The starting design is a nanobody (VHH) against small ribosomal subunit protein bS16 from Gammaproteobacteria.

Target sequence: MLKIRLSRLGRKKRPFYRVIVTNNLNSRDGKFIEKIGFFDPLKSKKSGIQLNIKRLNHWINFGAKVSKRVSYIIKRNISKDINEK

Starting binder sequence: QVQLVESGGGLVQAGGSLRLSCAASGFTQLILKEGWYRQAPGKEREFVAAIDTDDGSTYYADSVKGRFTISRDNAKNTVYLQMNSLKPEDTAVYYCAVEALTDGSSLSSKIYWGQGTQVTVSS

A model of the two together, with the target as the first chain:
């Protein structure tokens, strides 16, 4: 099963994440198919997230399921201007 | 490719009920929220109800709370709006709406709209 999830990097008090596409859920640090972004929880909103949106939508079209954590981060960083119009 | 197909609209007496359905297909993007808006003649389109795709949280306009219920059938990829205790002021064109992530270099979303279905509540 294809999934899009966070893979933790960084140190114990300085967490940093990759957004990855994977087939395997046996390990959080296991093999992955593609890195499609990064998330730094210590930076403010848009400056803390880098995401290749085309690759994200590509894998979703191929049946990848987005984890709740990734979905939440995306939603929190969406521009309100589109939603209000 | 993207299609939103609405059904269930019609004419109903005050106090009656209707169930609207919206079948979504063709989305290749991440869907963030699904919901319903309505537009009465001479008025702006207004929010009615929405459901969050990741945790199922529901949101309602004050004017419909306790009377309308939004739900989703994940197997059919269909969103429903159960409308009870209908009032003449509920008369409007009801639009299915899907908020999805755009294909772009920045995080932004777009709202996709259905064609609308007429709901008329006679007194």
């Amino acid at each position: 099963m294809l999934k899009i999830r966070l893979s933790r990097l960084g140190r114990k008090k300085r967490p940093f994440y990759r957004v990855i596409v994977t087939n395997n859920l046996n390990s959080r640090d296991g093999k992955f198919i593609e890195k499609i972004g990064f998330f730094d929880p210590l930076k403010s909103k848009k400056s803390g997230i880098q995401l290749n949106i085309k690759r994200l939508n590509h894998w979703i079209n191929f049946g990848a399921k987005v984890s709740k954590r990734v979905s939440y981060i995306i939603k929190r960083n969406i521009s309100k201007d589109i939603n209000e119009k | 490719q993207v299609q939103l197909v609405e059904s269930g609209g019609g004419l109903v007496q005050a106090g009656g009920s209707l169930r609207l359905s919206c079948a979504a297909s063709g989305f290749t993007q991440l869907i963030l929220k699904e919901g319903w808006y309505r537009q009465a003649p001479g008025k702006e389109r207004e929010f009615v109800a929405a459901i969050d795709t990741d945790d199922g949280s529901t949101y309602y306009a004050d004017s419909v709370k306790g009377r309308f219920t939004i739900s989703r059938d994940n197997a059919k990829n269909t969103v429903y709006l159960q409308m009870n205790s209908l009032k003449p002021e509920d008369t409007a064109v009801y639009y299915c709406a899907v908020e999805a992530l755009t294909d772009g270099s920045s995080l932004s979303s777009k709202i996709y709209w259905g064609q609308g279905t007429q709901v008329t509540v006679s007194s």

Residues are numbered sequentially along each chain, not by an antibody scheme. The structures and binding outcomes are all predictions, with no measurements behind them.

In the binder's CDR1, Thr28 and Gln29 rest on target Asn61 and Asn57, and Leu30 lies against target Ile60, Val66 and Ile74. In CDR2, Asp52, Thr53 and Asp54 gather around target Lys75. In CDR3, Leu101, Leu107 and Ser109 cover a largely hydrophobic surface that includes target Ile49, Ile53, Ile74 and Ile78.

## Step 1: position 52

Binder aspartate 52, which forms a salt bridge with target Lys75, changes to tyrosine. For binding to the target, this is predicted to be about neutral. The ring lies against Lys75, while binder Leu32 loses its contacts with that lysine and binder Leu107 gains target Ile78. New packing may offset the lost charge pair. The baseline stays.

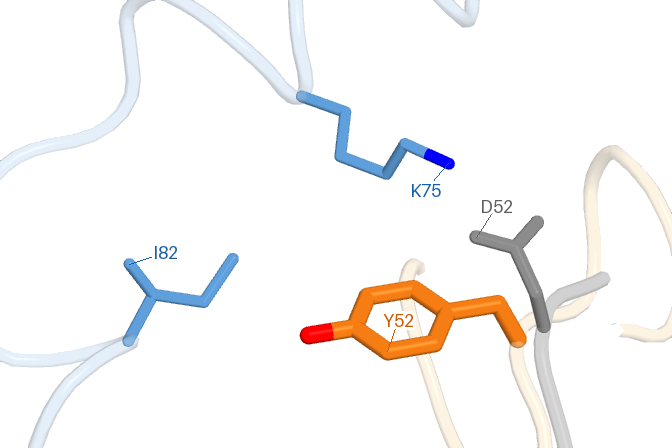
Aspartate 52 to tyrosine, with the old side chain in gray, the new one in orange, and target Lys75 and Ile82 in blue. Dashes in these pictures mark polar contacts in a single prediction; the discussion ignores those that don't recur across predictions.

## Step 2: position 107

Binder leucine 107, in contact with target Ile49, Ile53 and Asn77, changes to valine. With this change, the binder is expected to bind less strongly. It cannot be placed reliably on the target, so the reason is a guess: valine may be too short to reach across this patch. Leucine stays.

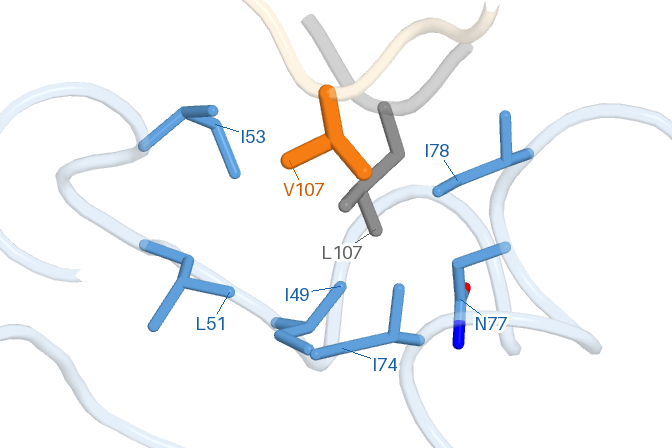
Leucine 107 to valine, with target Ile49, Ile53, Asn77 and Ile78.

## Step 3: position 33

Binder lysine 33, a CDR1 residue without a consistent target contact, changes to arginine. The modelled association is on par with the baseline. Arginine reaches target Ile82 but brings its positive charge near target Lys75, so packing and repulsion may cancel. Binder Leu107 also gains target Ile78, while binder Leu32 loses its backbone hydrogen bond. The change is set aside.

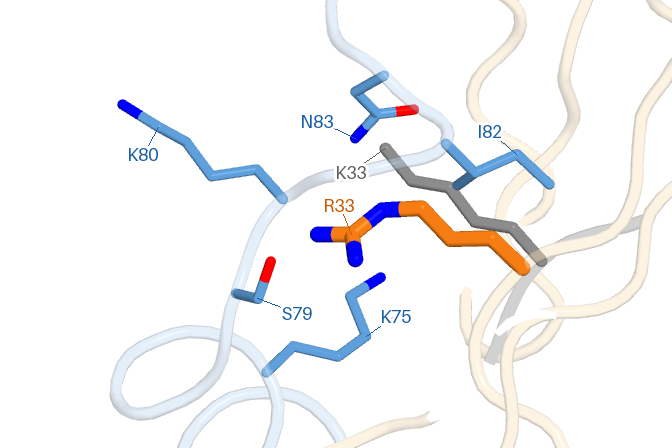
Lysine 33 to arginine, with target Lys75, Ser79 and Ile82.

## Step 4: position 107

Binder leucine 107, on target Ile49, Ile53 and Asn77, now changes to isoleucine. The predicted effect on binding is neutral. Isoleucine trades target Ile53 for Ile78 and forms a main-chain hydrogen bond with target Ser79. Taken with valine, this suggests that side-chain size matters more here than branching. The baseline keeps leucine.

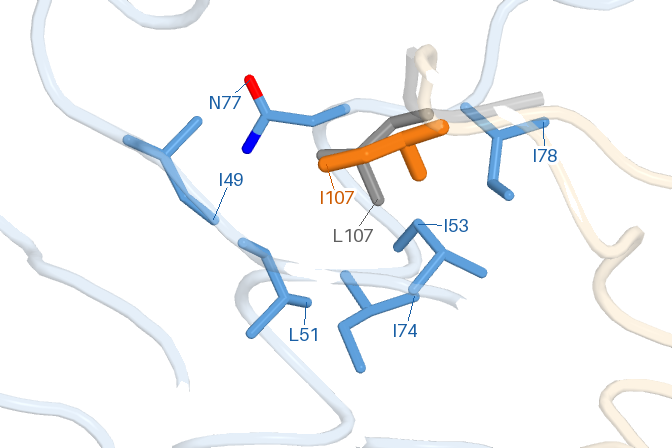
Leucine 107 to isoleucine, with target Ile49, Ile53, Asn77 and Ile78.

## Step 5: position 53

Binder threonine 53, hydrogen-bonded to target Lys75, changes to isoleucine. The edited binder is expected to bind about as strongly. The new side chain finds no lasting contact, and binder Leu32 loses its backbone bond to the same lysine. These bonds apparently add little, perhaps because water competes for them. Threonine stays.

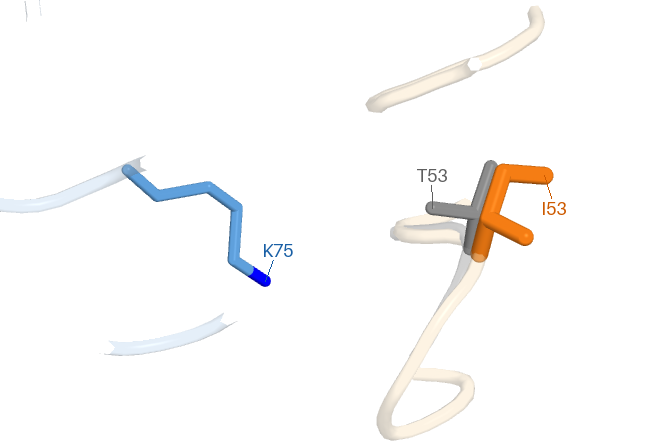
Binder threonine 53 to isoleucine, with target Lys75.

## Step 6: position 28

Binder threonine 28, resting on target Asn61, changes to valine. Computed association is level with the baseline. Valine has a similar shape and keeps the contact, which suggests that the hydroxyl is dispensable. The change is not carried forward.

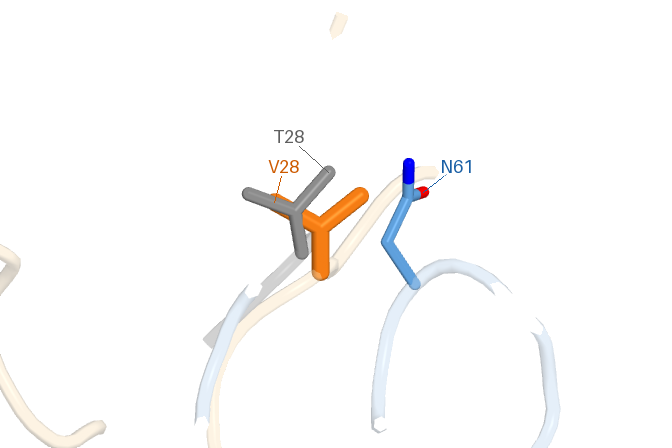
Threonine 28 to valine, with target Asn61.

## Step 7: position 29

Binder glutamine 29, which lies against target Asn57, changes to glycine. For binding, the change is predicted to be neutral. Glycine only grazes Asn57, and binder Thr28 leaves target Asn61. Binder Leu107 gains contact with target Ile78 and a backbone bond to target Ser79, which may compensate. Glutamine stays.

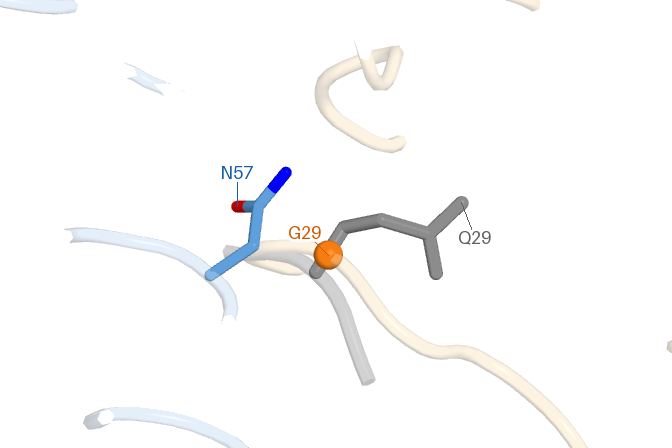
Glutamine 29 to glycine, with target Asn57.

## Step 8: position 110

Binder lysine 110, in CDR3 with no stable partner on the target, changes to leucine. This binder is predicted to bind about as strongly as the baseline. Leucine finds no partner either, which probably explains the indifference. Lysine remains.

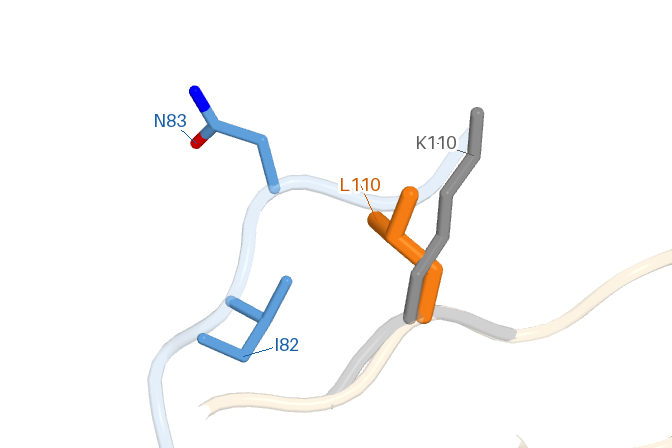
Lysine 110 to leucine, with target Ile82 and Asn83.

## Step 9: positions 33, 54, 102 and 111

The binder takes four changes: lysine 33 to arginine, aspartate 54 to valine, threonine 102 to glycine and isoleucine 111 to tyrosine. Asp54 touches target Ser71 and forms a salt bridge with target Lys75. Thr102 skims target Ile53 and Asn57, Ile111 skims target Ile82, and Lys33 has no regular contact. Predicted association is favored over the baseline, and this design replaces it.

Val54 sits against target Lys68 and Ser71, and the Gly102 backbone hydrogen-bonds to target Asn57. Arg33 and Tyr111 make no persistent contact. Elsewhere in the binder, Leu30 shifts from target Ile74 to Leu56, Asp55 meets target Lys68, and Leu107 bonds to the backbone of target Ser79. Valine's packing and a closer approach allowed by glycine are plausible causes, but neither is isolated here.

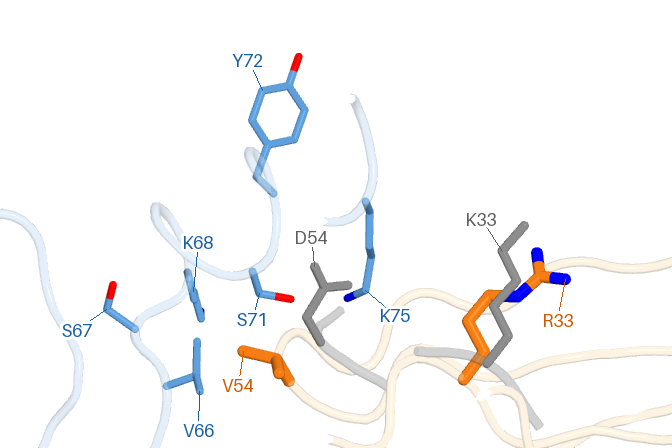
Aspartate 54 to valine and lysine 33 to arginine, with target Lys68, Ser71 and Lys75.

## Step 10: position 101

Binder leucine 101, seated on target Ile53, changes to isoleucine. The computed effect on binding is neutral. Isoleucine only brushes target Ile53 and nearby residues. Binder Leu107 gains target Ile74 as binder Leu30 loses target Leu56, so packing seems merely redistributed. Leucine stays.

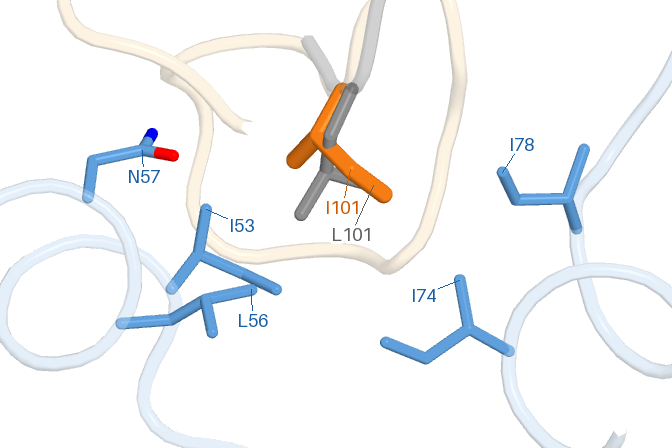
Leucine 101 to isoleucine, with target Ile53, Leu56, Asn57, Ile74 and Ile78.

## Step 11: position 54

Binder valine 54, against target Lys68 and Ser71, changes to glycine. So edited, the binder is expected to bind less strongly. Glycine hardly reaches either residue. Binder Asp55 loses target Lys68 and binder Leu30 loses target Leu56, although binder Asp52 gains packing with target Lys75. A side chain here probably helps seat CDR2 on the helix. Valine is retained.

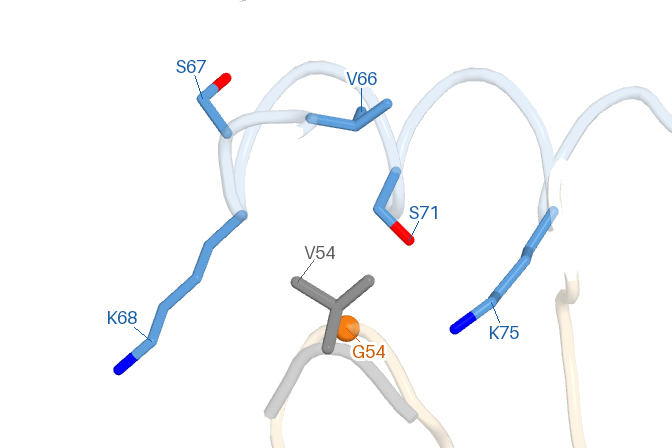
Valine 54 to glycine, with target Lys68, Ser71 and Lys75.

## Step 12: positions 54, 101, 105 and 109

The binder changes are valine 54 to serine, leucine 101 to phenylalanine, serine 105 to isoleucine and serine 109 to threonine. Val54 contacts target Lys68 and Ser71, Leu101 and, faintly, Ser105 touch target Ile53, and Ser109 rests on target Ile78. Modelled association is strongly disfavored relative to the baseline. No dependable bound arrangement emerges, so contacts cannot explain the loss. Weaker CDR2 packing or crowding in CDR3 could contribute. None of the changes is kept.

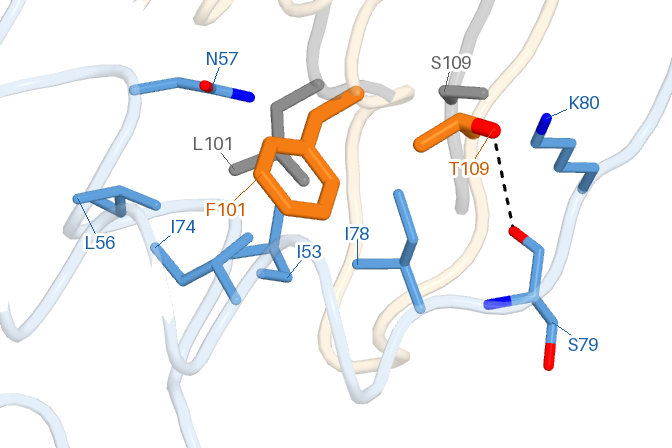
Leucine 101 to phenylalanine and serine 109 to threonine, with target Ile53, Ile74, Ile78 and Ser79.

## Step 13: position 108

Binder serine 108, in marginal contact with target Ile78, Ser79 and Ile82, changes to isoleucine. For binding, this is predicted to be beneficial. Isoleucine lies against target Asp81, binder Ser109 gains a main-chain bond with target Ser79, and binder Tyr111 settles on target Lys80. Beta-branched residues favor an extended backbone, which may align CDR3 with this target loop. This becomes the baseline.

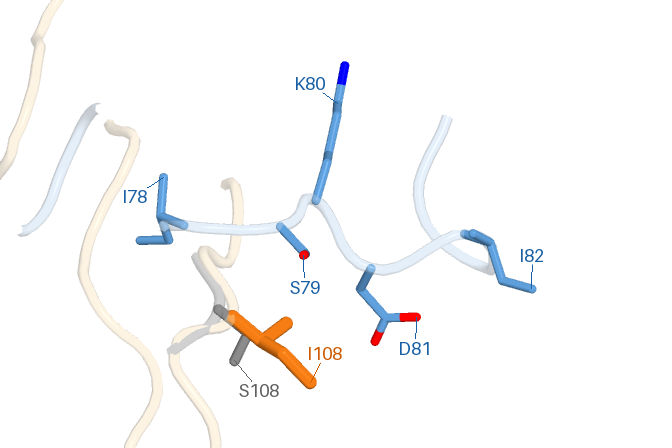
Serine 108 to isoleucine, with target Ile78 through Ile82.

## Step 14: position 30

Binder leucine 30 changes to tyrosine. The leucine contacts target Leu56, Ile60 and Val66, and its backbone bonds to target Asn57. The edited binder is predicted to bind more strongly. Tyrosine keeps those contacts, reaches target Ile74 and hydrogen-bonds to target Ser71, while binder Leu32 gains target Ile78. The ring likely fills the hydrophobic site more fully, with its hydroxyl meeting a polar edge. The change is carried forward.

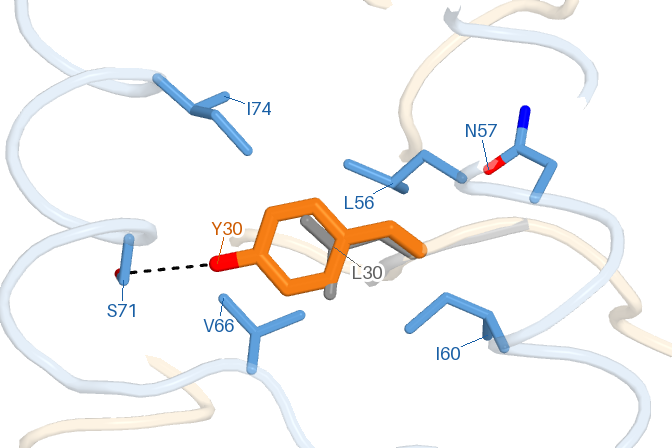
Leucine 30 to tyrosine, with target Leu56, Ile60, Val66, Ser71 and Ile74.

## Step 15: position 110

Binder lysine 110, now just within reach of target Asp81 and Glu84, changes to glycine. Computed association is heavily disfavored relative to the baseline. Glycine still grazes Asp81, binder Tyr30 loses target Leu56, and binder Leu101 gains target Ile78. These small shifts do not explain so large a loss. Since leucine is tolerated here in the starting design, added loop flexibility is a likelier cause than lost charge alone. Lysine stays.

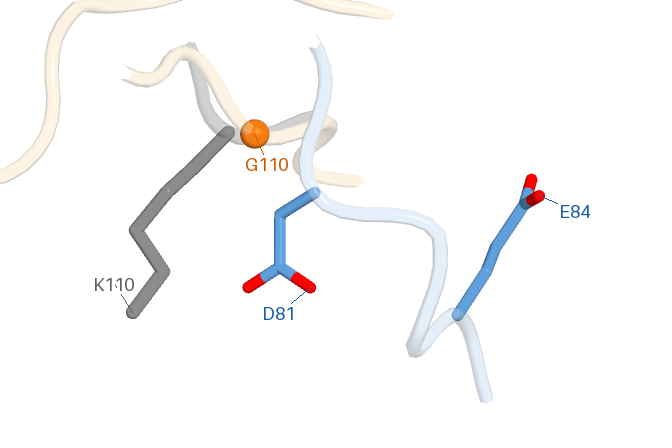
Lysine 110 to glycine, with target Asp81 and Glu84.

## Step 16: positions 101, 107, 109 and 111

The binder changes are leucine 101 to phenylalanine, leucine 107 to isoleucine, serine 109 to proline and tyrosine 111 to phenylalanine. Together the old residues cover target Ile53, Asn77, Ile78 and Lys80, and make backbone hydrogen bonds to target Ser79, Asp81 and Glu84. The combination is predicted to be highly detrimental to binding, and it yields no trustworthy placement. Proline lacks an amide hydrogen and could interrupt the backbone pairing. Phe101 also appears in step 12, but is never tested alone. The baseline stands.

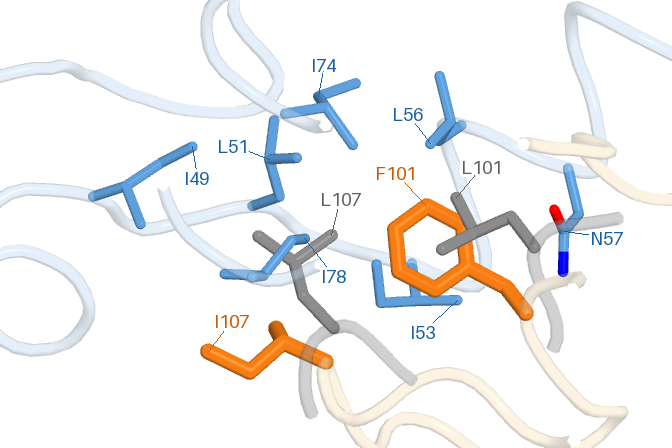
Leucine 107 to isoleucine and leucine 101 to phenylalanine, with target Ile49, Ile53, Ile74 and Ile78.

## The resulting design

The best design carries the changes from steps 9, 13 and 14. It is predicted to bind far better than the start, with moderate confidence in its modelled interface.

Final binder sequence: QVQLVESGGGLVQAGGSLRLSCAASGFTQYILREGWYRQAPGKEREFVAAIDTVDGSTYYADSVKGRFTISRDNAKNTVYLQMNSLKPEDTAVYYCAVEALGDGSSLISKYYWGQGTQVTVSS

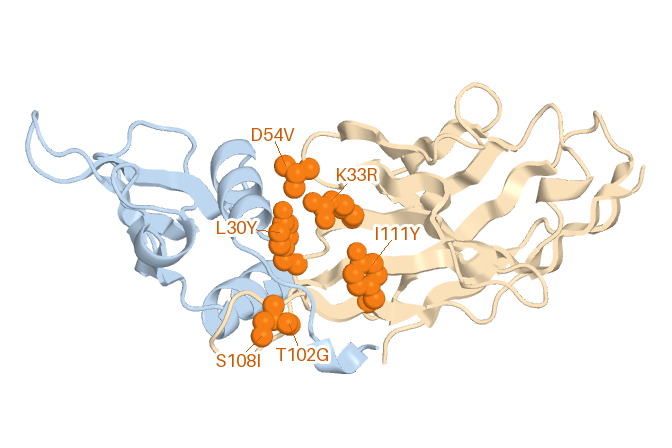
The final complex, with the target in pale blue, the binder in pale orange and side chains that differ from the start as orange spheres.

In the binder's CDR1, the predictions favor tyrosine at 30, pairing a ring for target Leu56, Ile60, Val66 and Ile74 with a hydroxyl for target Ser71. In CDR2, they favor a packing side chain such as valine at 54, against target Lys68 and Ser71. Binder Asp52 and Asp55 pair with target Lys75, although single polar contacts to that lysine appear expendable.

In CDR3, they favor leucine-sized aliphatic residues at 101 and 107 over the target's isoleucines, and isoleucine at 108. Backbone hydrogen bonds complete the fit, from binder Gly102 to target Asn57 and from binder positions 107, 109 and 111 to target Ser79, Asp81 and Glu84. The predictions argue against valine at 107, glycine at 54 or 110, and the combined changes that include phenylalanine at 101 and replace serine at 109.